# Side-chain variants of a minibinder against the Rieske iron-sulfur subunit

A histidine that directly follows a cysteine in a loop marks the site considered here. The target is the Rieske iron-sulfur subunit of the cytochrome bc1 complex, and the binder is a helical miniprotein of 93 residues.

Target sequence: MNGPGTTRRTAVLAGAAGLAAAALTACGSDDEENGAEGDGGTENGGAENGGSDGGAEELTSTADVPVGGGTILDEQKLVVTQPTEGEFLAFSSICTHQGCPVSQVTEEGILCTCHGSVFALADGSVVEGPATEPLPAEPITVEGESILRG

Starting binder: SEYLLREIRERYERFQRVAEEVEDEEFGAKMRRIARRLLHNIENFMETGLKEESIDVQFEYARSLLEEEGQYELIEILEEMAERFRRLYRASQ

This is the structural model for those sequences.
């Protein structure tokens, strides 16, 4: 019933990609604020209150997550996967066997080389022990080309 | 040393050949993947900082799976690899 072509066609995602490239050239903010407002106001007040302070829990960019693979975010203790194009998931990067951080993401899965456990890209389930419990899932939201926590 | 690594690789290759002949093809394939990852960790333990105990746990896990399936020839090969790894690790200290 749902059109898979619509999902892929959410070229909306692709459109957002083009937007991101242009935005970086113009200014740090999405809004042309810096260009248009540089005259009237001081950026100081707006920029500082613009709330890079915790308003954006951006984890990474969709471009940083390989299809059929993933990216480990050491500081956040997360791993973000893209098992199929456009499908993004996140899990704790802390192996459930004895708490080692996972070390690699390959098409075989999310690997912890401490004792050889492997977890599935699609749902964090155990592919290979000695771990017996899946990696906890972490909720994320994809907005344009940004992957946000929550 | 280099010759211990060579002996481990030879046992690994024999392990892979015997595992290909296991009647349960899915189990055989699983054991070949486990052994491949184990060999990789053995080959790189100094660069990665893996401890002897960590690799010992990987051997024990593989052994337990083989015991459940009654794969005693594979267990023997695995034990030969483990013995050589212990000597390799000791020599690197």
């Amino acid at each position: 019933m749902n059109g898979p072509g619509t999902t892929r066609r959410t070229a909306v995602l692709a459109g957002a990609a083009g937007l991101a490239a242009a935005a970086l050239t113009a200014c740090g903010s999405d809004d042309e604020e810096n260009g248009a407002e540089g005259d009237g106001g001081t950026e100081n007040g707006g920029a500082e209150n613009g709330g890079s302070d915790g308003g954006a829990e951006e984890l990474t960019s969709t471009a940083d997550v390989p299809v059929g693979g993933g990216t480990i975010l050491d500081e956040q203790k997360l791993v973000v996967t893209q098992p199929t194009e456009g499908e993004f998931l996140a899990f704790s990067s802390i192996c459930t066997h004895q708490g080692c951080p996972v070390s690699q993401v390959t098409e075989e899965g999310i690997l912890c080389t401490c004792h050889g456990s492997v977890f599935a890209l699609a749902d964090g389930s155990v592919v290979e022990g000695p771990a017996t419990e899946p990696l906890p899932a972490e909720p994320i939201t994809v907005e344009g080309e940004s992957i946000l926590r929550g | 040393s280099e010759y211990l690594l060579r002996e481990i690789r030879e046992r690994y290759e024999r392990f892979q050949r015997v595992a290909e002949e296991v009647e349960d093809e899915e189990f055989g394939a699983k054991m070949r993947r486990i052994a491949r990852r184990l060999l990789h960790n053995i080959e790189n333990f100094m660069e990665t900082g893996l401890k002897e105990e960590s690799i010992d746990v990987q051997f024990e896990y593989a052994r337990s799976l083989l015991e459940e399936e009654g794969q005693y020839e594979l267990i023997e090969i695995l034990e030969e690899m483990a013995e050589r790894f212990r000597r390799l690790y000791r020599a690197s200290q």

All structures and binding outcomes are computed rather than measured. Each step mutates the best design so far, called the incumbent, and is judged against it.

## Step 1. Positions 57 and 61

Binder helix 3 receives serine in place of Val57 and leucine in place of Tyr61. The starting design cannot be placed reliably on the target, so neither residue has known contacts. The pair is predicted to be deleterious and is dropped. The variant's placement is also uncertain, leaving no contacts to explain the result.

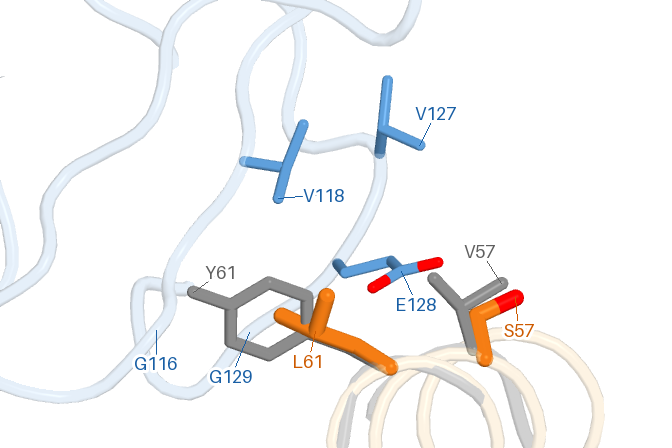
Serine in place of Val57 and leucine in place of Tyr61 (old side chains gray, new orange), with the old binder overlaid on the new pose near target Gly116, Val118, Val127, Glu128 and Gly129 (blue). Only one of the repeated predictions is pictured each time, with dashes for its possible hydrogen bonds; a bond that most other predictions lack is treated as absent in the text.

## Step 2. Position 30

Helix 2 takes asparagine in place of Lys30, whose partners are likewise undefined. Computed binding goes down, and the starting design stays. Lost charge or reach may matter, but neither structure is reliable enough to tell.

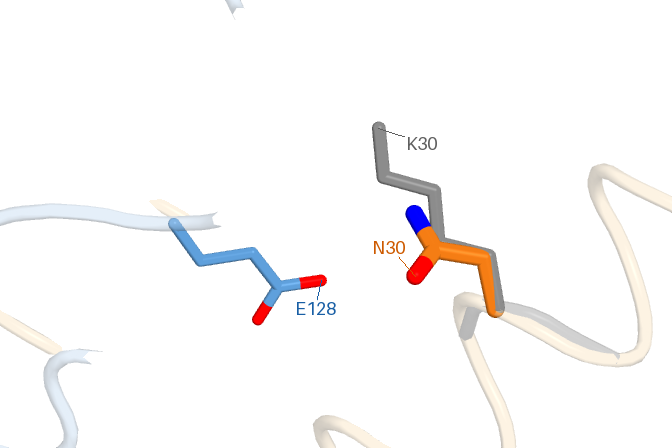
Asparagine in place of Lys30, with target Glu128 and the old binder overlaid on the new pose.

## Step 3. Position 61

Asparagine in place of Tyr61 exchanges an aromatic ring, still without assigned contacts, for a small amide. The mutation is predicted to be harmful and is not kept. No dependable binding mode emerges to show why.

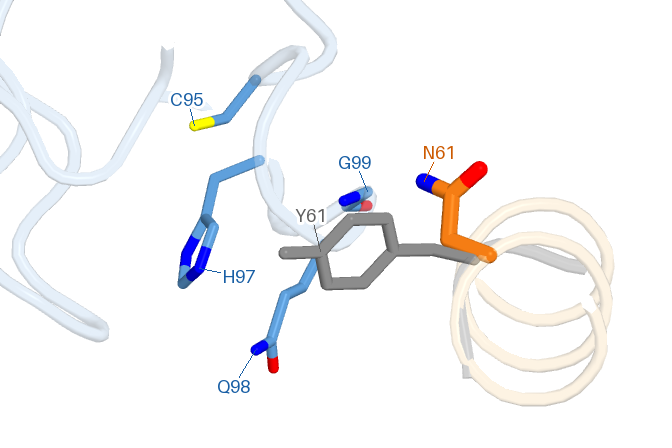
Asparagine in place of Tyr61, with the old binder overlaid on the new pose near target Cys95, His97, Gln98 and Gly99.

## Step 4. Position 51

The binder loop before helix 3 receives threonine in place of Lys51, which has no established partner. Computed binding goes up, and this variant becomes the incumbent. The binder now has a defined position on the target, yet Thr51 makes no lasting contact with it. The effect may be indirect, perhaps through the shape of the loop.

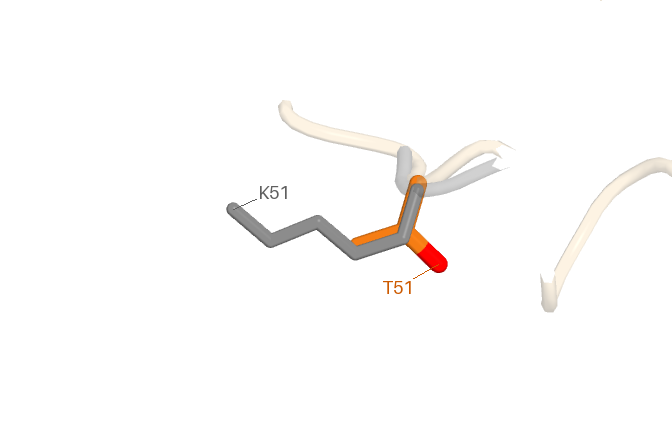
Threonine in place of Lys51, with no target residue near enough to draw.

## Step 5. Position 53

Arginine in place of Glu53 reverses a charge early in helix 3, where the glutamate has no consistent contact with the target. The change is predicted to be deleterious. The binder's placement becomes uncertain again, which the loss of a direct contact cannot explain. Acidic residues often stabilize the start of a helix, and that could be the role of Glu53.

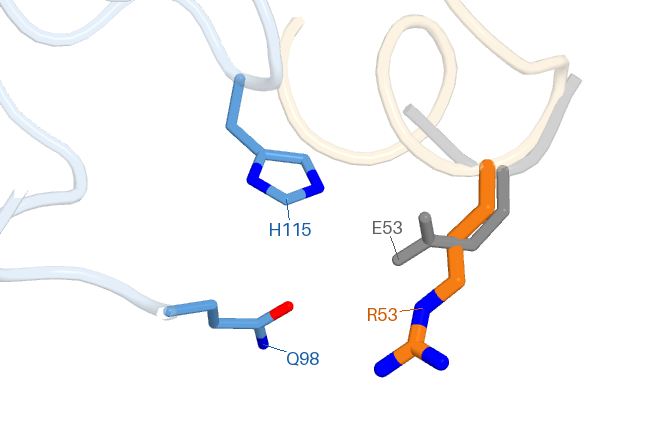
Arginine in place of Glu53, superposed on the earlier pose near target Gln98 and His115.

## Step 6. Positions 50 and 61

This step combines asparagine in place of Leu50 with glutamine in place of Tyr61. The loop leucine rests against target Cys114. The tyrosine lies along target Glu128, Gly129 and Pro130, hydrogen bonding to Glu128 and the Gly129 backbone. Computed binding goes down sharply, and no reliable complex remains. Both amides probably offer poorer packing, although their effects cannot be separated.

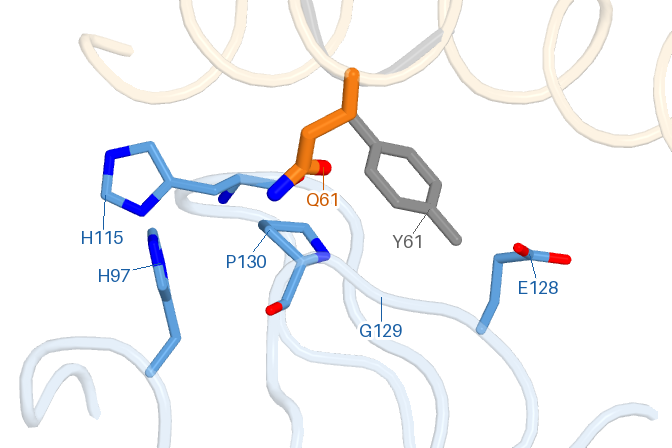
Glutamine in place of Tyr61, superposed on the earlier pose near target His97, His115, Glu128, Gly129 and Pro130.

## Step 7. Position 50

Methionine in place of Leu50 keeps a hydrophobic side chain where the binder loop meets target Cys114. It is predicted to be harmful. The new contacts are unresolved, but hydrophobicity alone seems insufficient, and leucine's branched shape may suit the loop better.

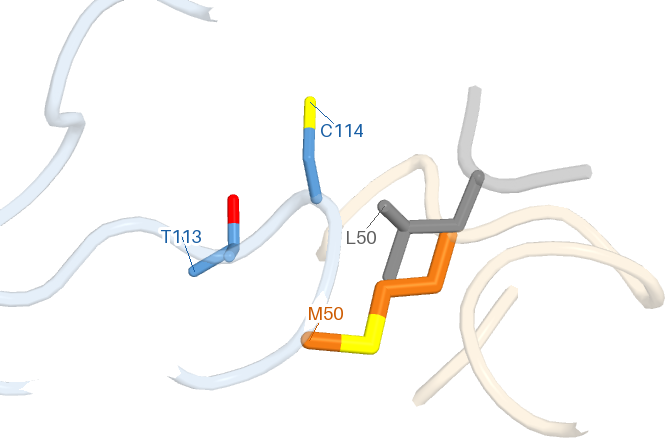
Methionine in place of Leu50, beside target Thr113 and Cys114.

## Step 8. Position 54

Helix 3 takes tyrosine in place of Ser54, which hydrogen bonds to the backbone of target Cys114. The mutation is predicted to be strongly deleterious, and the binder has no clear docking position. A bulky, rigid ring may fit poorly so close to the target loop, while also giving up the serine's bond.

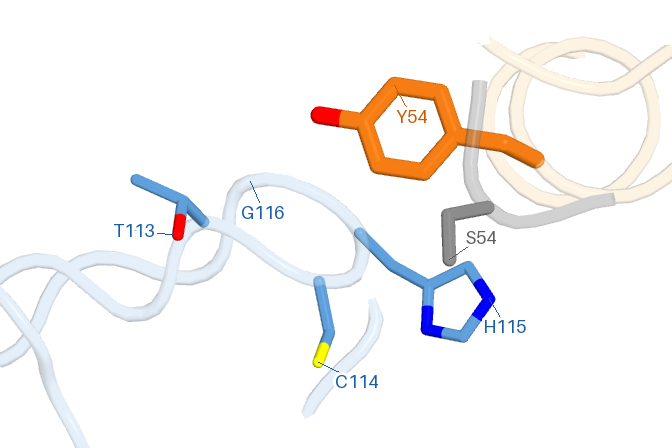
Tyrosine in place of Ser54, with target Thr113, Cys114, His115 and Gly116.

## Step 9. Position 61

Valine in place of Tyr61 puts a short hydrophobic group where the ring meets target Glu128, Gly129 and Pro130. A large fall in computed binding follows. Although the variant cannot be positioned with confidence, valine presumably fails to span this loop, and its side chain cannot form the tyrosine's hydrogen bonds.

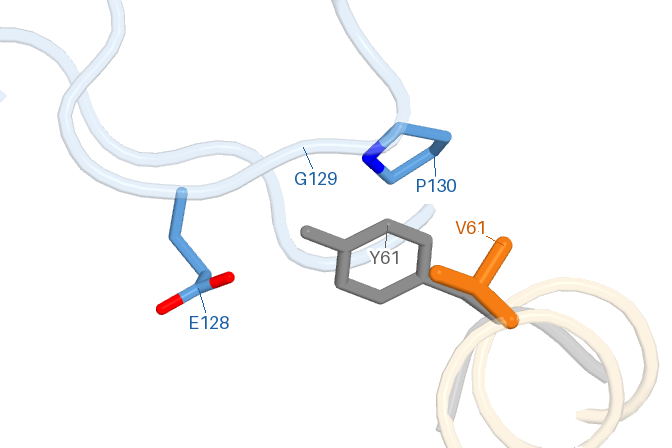
Valine in place of Tyr61, superposed on the earlier pose near target Glu128, Gly129 and Pro130.

## Step 10. Position 58

The mutation is isoleucine in place of Gln58, a helix 3 residue that hydrogen bonds to the backbone of target Thr113 and Cys114 and lies against His115 and Gly116. It is predicted to be very harmful, leaving the interface undefined. Exposed backbone groups need polar partners when buried, so a purely nonpolar side chain probably leaves them unsatisfied.

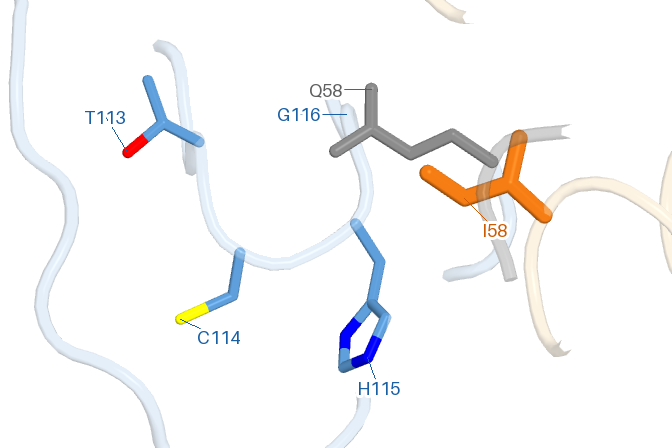
Isoleucine in place of Gln58, with target Thr113, Cys114, His115 and Gly116.

## Step 11. Positions 41 and 57

Helix 2 receives arginine in place of Asn41, which touches target Thr113, and helix 3 receives phenylalanine in place of Val57, which touches target His115. Computed binding goes down steeply, with no trustworthy arrangement of the chains. Both replacements are larger and could crowd the target loop, but neither is tested alone.

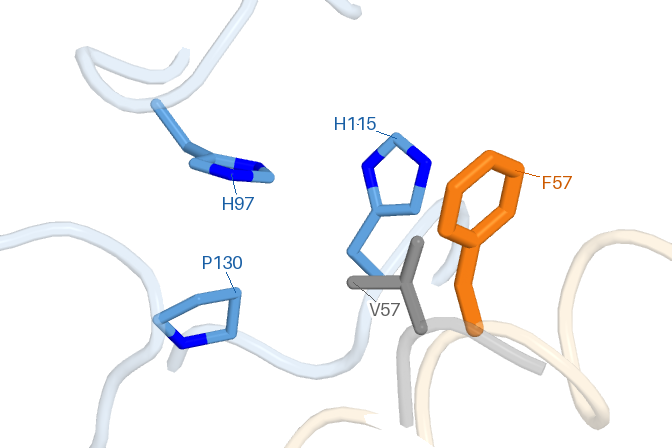
Phenylalanine in place of Val57, with target His97, His115 and Pro130.

## Step 12. Position 54

Glutamate in place of Ser54 brings a carboxylate to the position that bonds with the backbone of target Cys114. This is predicted to be deleterious. No firm contacts can be assigned, but burying a negative charge against the target backbone is a plausible cost.

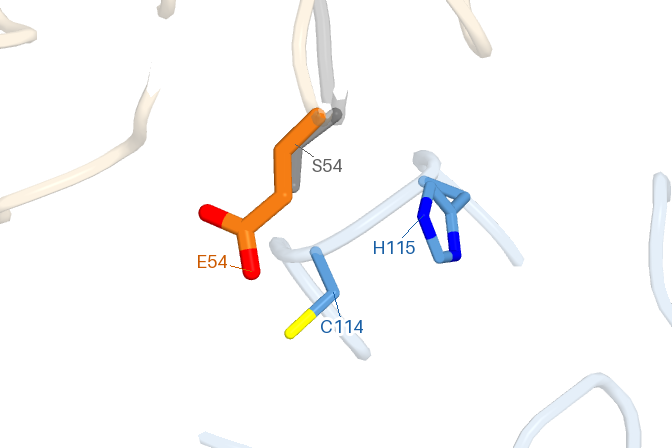
Glutamate in place of Ser54, beside target Cys114 and His115.

## Step 13. Position 61

Lysine in place of Tyr61 offers a positive charge where the tyrosine engages target Glu128, Gly129 and Pro130. The exchange is predicted to be highly deleterious, and the binding mode becomes uncertain. Any attraction to Glu128 apparently cannot replace a flat ring tipped with a hydroxyl, in keeping with the other variants at this position.

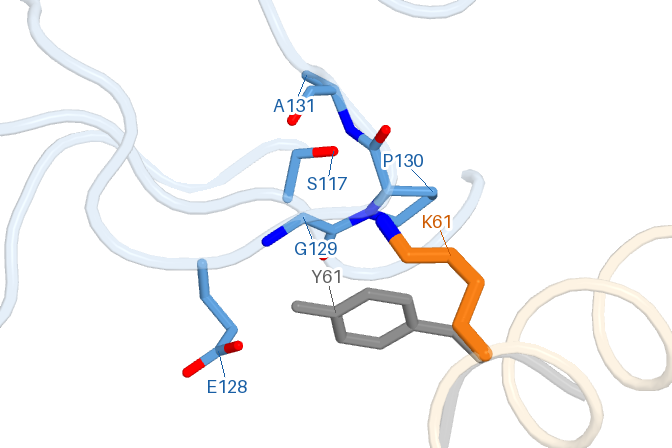
Lysine in place of Tyr61, superposed on the earlier pose near target Ser117, Glu128, Gly129, Pro130 and Ala131.

## Step 14. Positions 30 and 53

Aspartate in place of Lys30 is paired with leucine in place of Glu53. The lysine forms a salt bridge with target Glu128, whereas Glu53 has no regular target partner. Together they are predicted to be very harmful. The complex is too uncertain to inspect. Aspartate could repel Glu128, though removing Glu53 may also contribute, as step 5 suggests.

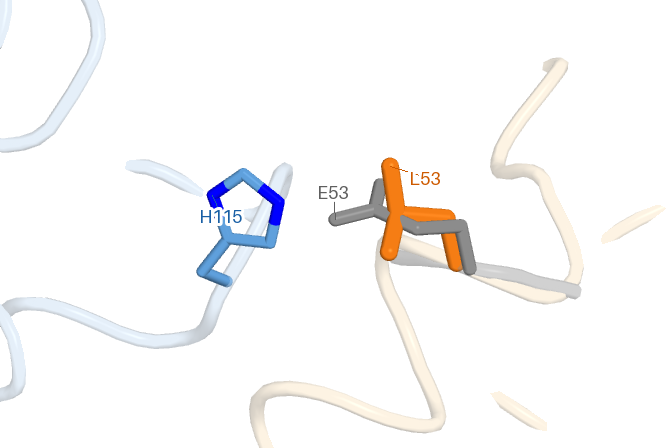
Leucine in place of Glu53, superposed on the earlier pose near target His115.

## Step 15. Position 30

Arginine in place of Lys30 changes the basic group that pairs with target Glu128. Computed binding goes up substantially, and Arg30 joins Thr51 in the incumbent. The arginine keeps the salt bridge and also packs against Glu128. Its longer reach and broad guanidinium group probably engage the glutamate more fully, whereas the asparagine and aspartate tried earlier lack both length and positive charge.

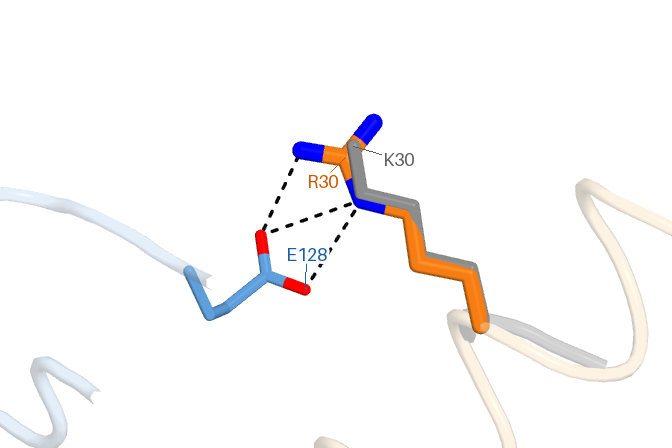
Arginine in place of Lys30, beside target Glu128.

## Step 16. Positions 33 and 58

The binder takes asparagine in place of Arg33 and threonine in place of Gln58. Arg33, in helix 2, only grazes target Glu108, while Gln58 bonds to the backbone of target Thr113 and Cys114. The combination is predicted to be strongly deleterious.

Asn33 has no persistent target contact, and Thr58 touches only target His115, bonding to its backbone. Elsewhere, binder Asn41 gains a hydrogen bond to the target Thr113 backbone, and binder Leu50 gains packing against target Cys114. Threonine seems too short to reproduce the glutamine's bonds, although the loss of Arg33 may share the blame.

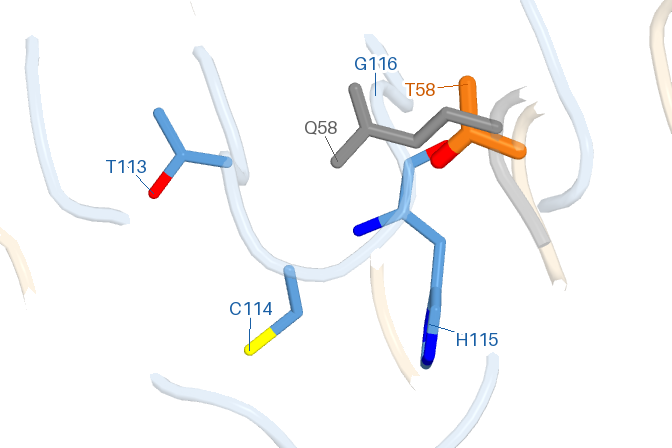
Threonine in place of Gln58, with target Thr113, Cys114, His115 and Gly116.

## Step 17. Position 65

Helix 3 receives asparagine in place of Leu65, which only brushes target Glu128. Computed binding goes down by a wide margin. Asn65 holds no stable contact with the target, while binder Arg37 gains a salt bridge to Glu128. These contacts do not explain so large a loss. Leucine may instead support the helix or its packing within the binder.

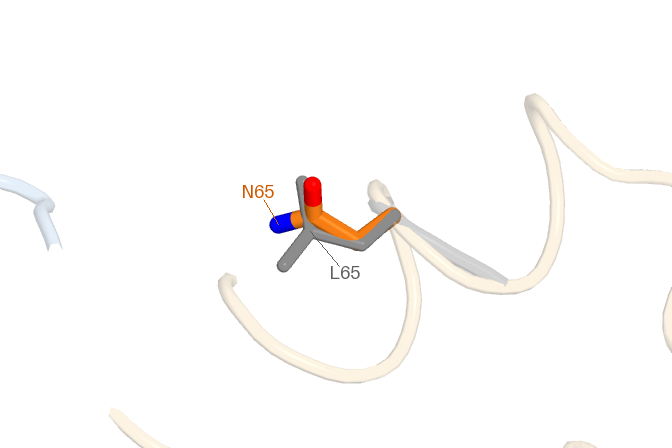
Asparagine in place of Leu65, with the old binder overlaid on the new pose and no target residue near enough to draw.

## Step 18. Positions 40 and 54

Serine in place of His40 accompanies methionine in place of Ser54. His40, in helix 2, makes marginal contact with target Gln104, and in this incumbent Ser54 sits against target Cys114. The pair is predicted to be beneficial, and both mutations are kept.

Ser40 has no sustained target contact, while Met54 lies against both Cys114 and His115. A flexible, uncharged chain may settle onto this loop in a way that rigid tyrosine and charged glutamate cannot. Neither mutation is isolated, however, so the gain belongs to the pair.

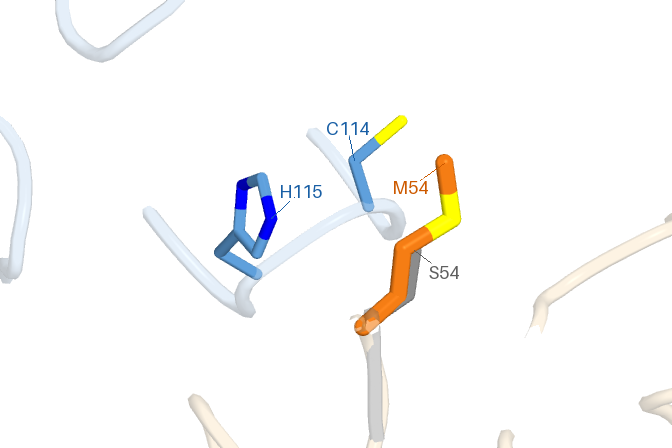
Methionine in place of Ser54, beside target Cys114 and His115.

## The resulting design

The best design overall is that of step 18, which carries Arg30, Ser40, Thr51 and Met54. Its predicted binding is far better than that of the start, and its interface is modelled with confidence.

Final binder: SEYLLREIRERYERFQRVAEEVEDEEFGARMRRIARRLLSNIENFMETGLTEEMIDVQFEYARSLLEEEGQYELIEILEEMAERFRRLYRASQ

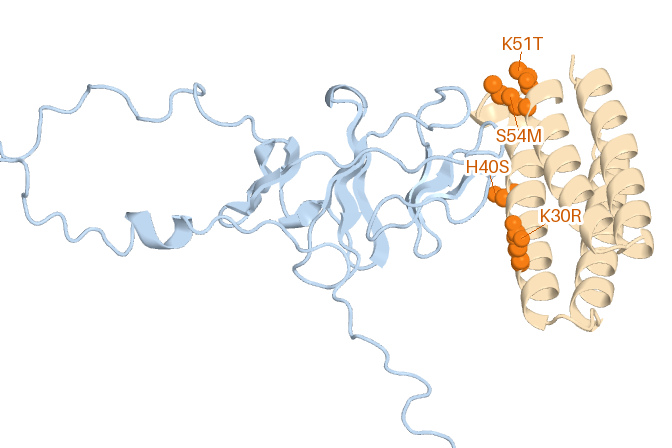
The whole final complex, with the target pale blue, the binder pale orange and side chains that differ from the start as orange spheres.

## What this target wants from a binder

The predictions favor a binder that engages two target loops. At the loop from Glu128 to Pro130, they favor tyrosine at binder position 61 for both packing and hydrogen bonds, and arginine at position 30 for a salt bridge to Glu128. Binder Ile34 packs against the same glutamate.

At the target loop from Thr113 to Gly116, they favor glutamine at binder position 58 to bond with the backbone, surrounded by uncharged packing from Asn41, Leu50, Met54 and Val57. Binder Arg36 and Arg37 add salt bridges to target Glu108, and Arg37 also covers the target strand residues Leu111 and Val118, though neither arginine is varied here.

Binder positions with little or no target contact also matter, with Thr51, Glu53 and Leu65 preferred over the alternatives tried. The predictions argue against replacing Tyr61, Gln58 or Leu50, against short side chains without positive charge at position 30, against a bulky ring or an acid at position 54, and against enlarging positions 41 and 57 together.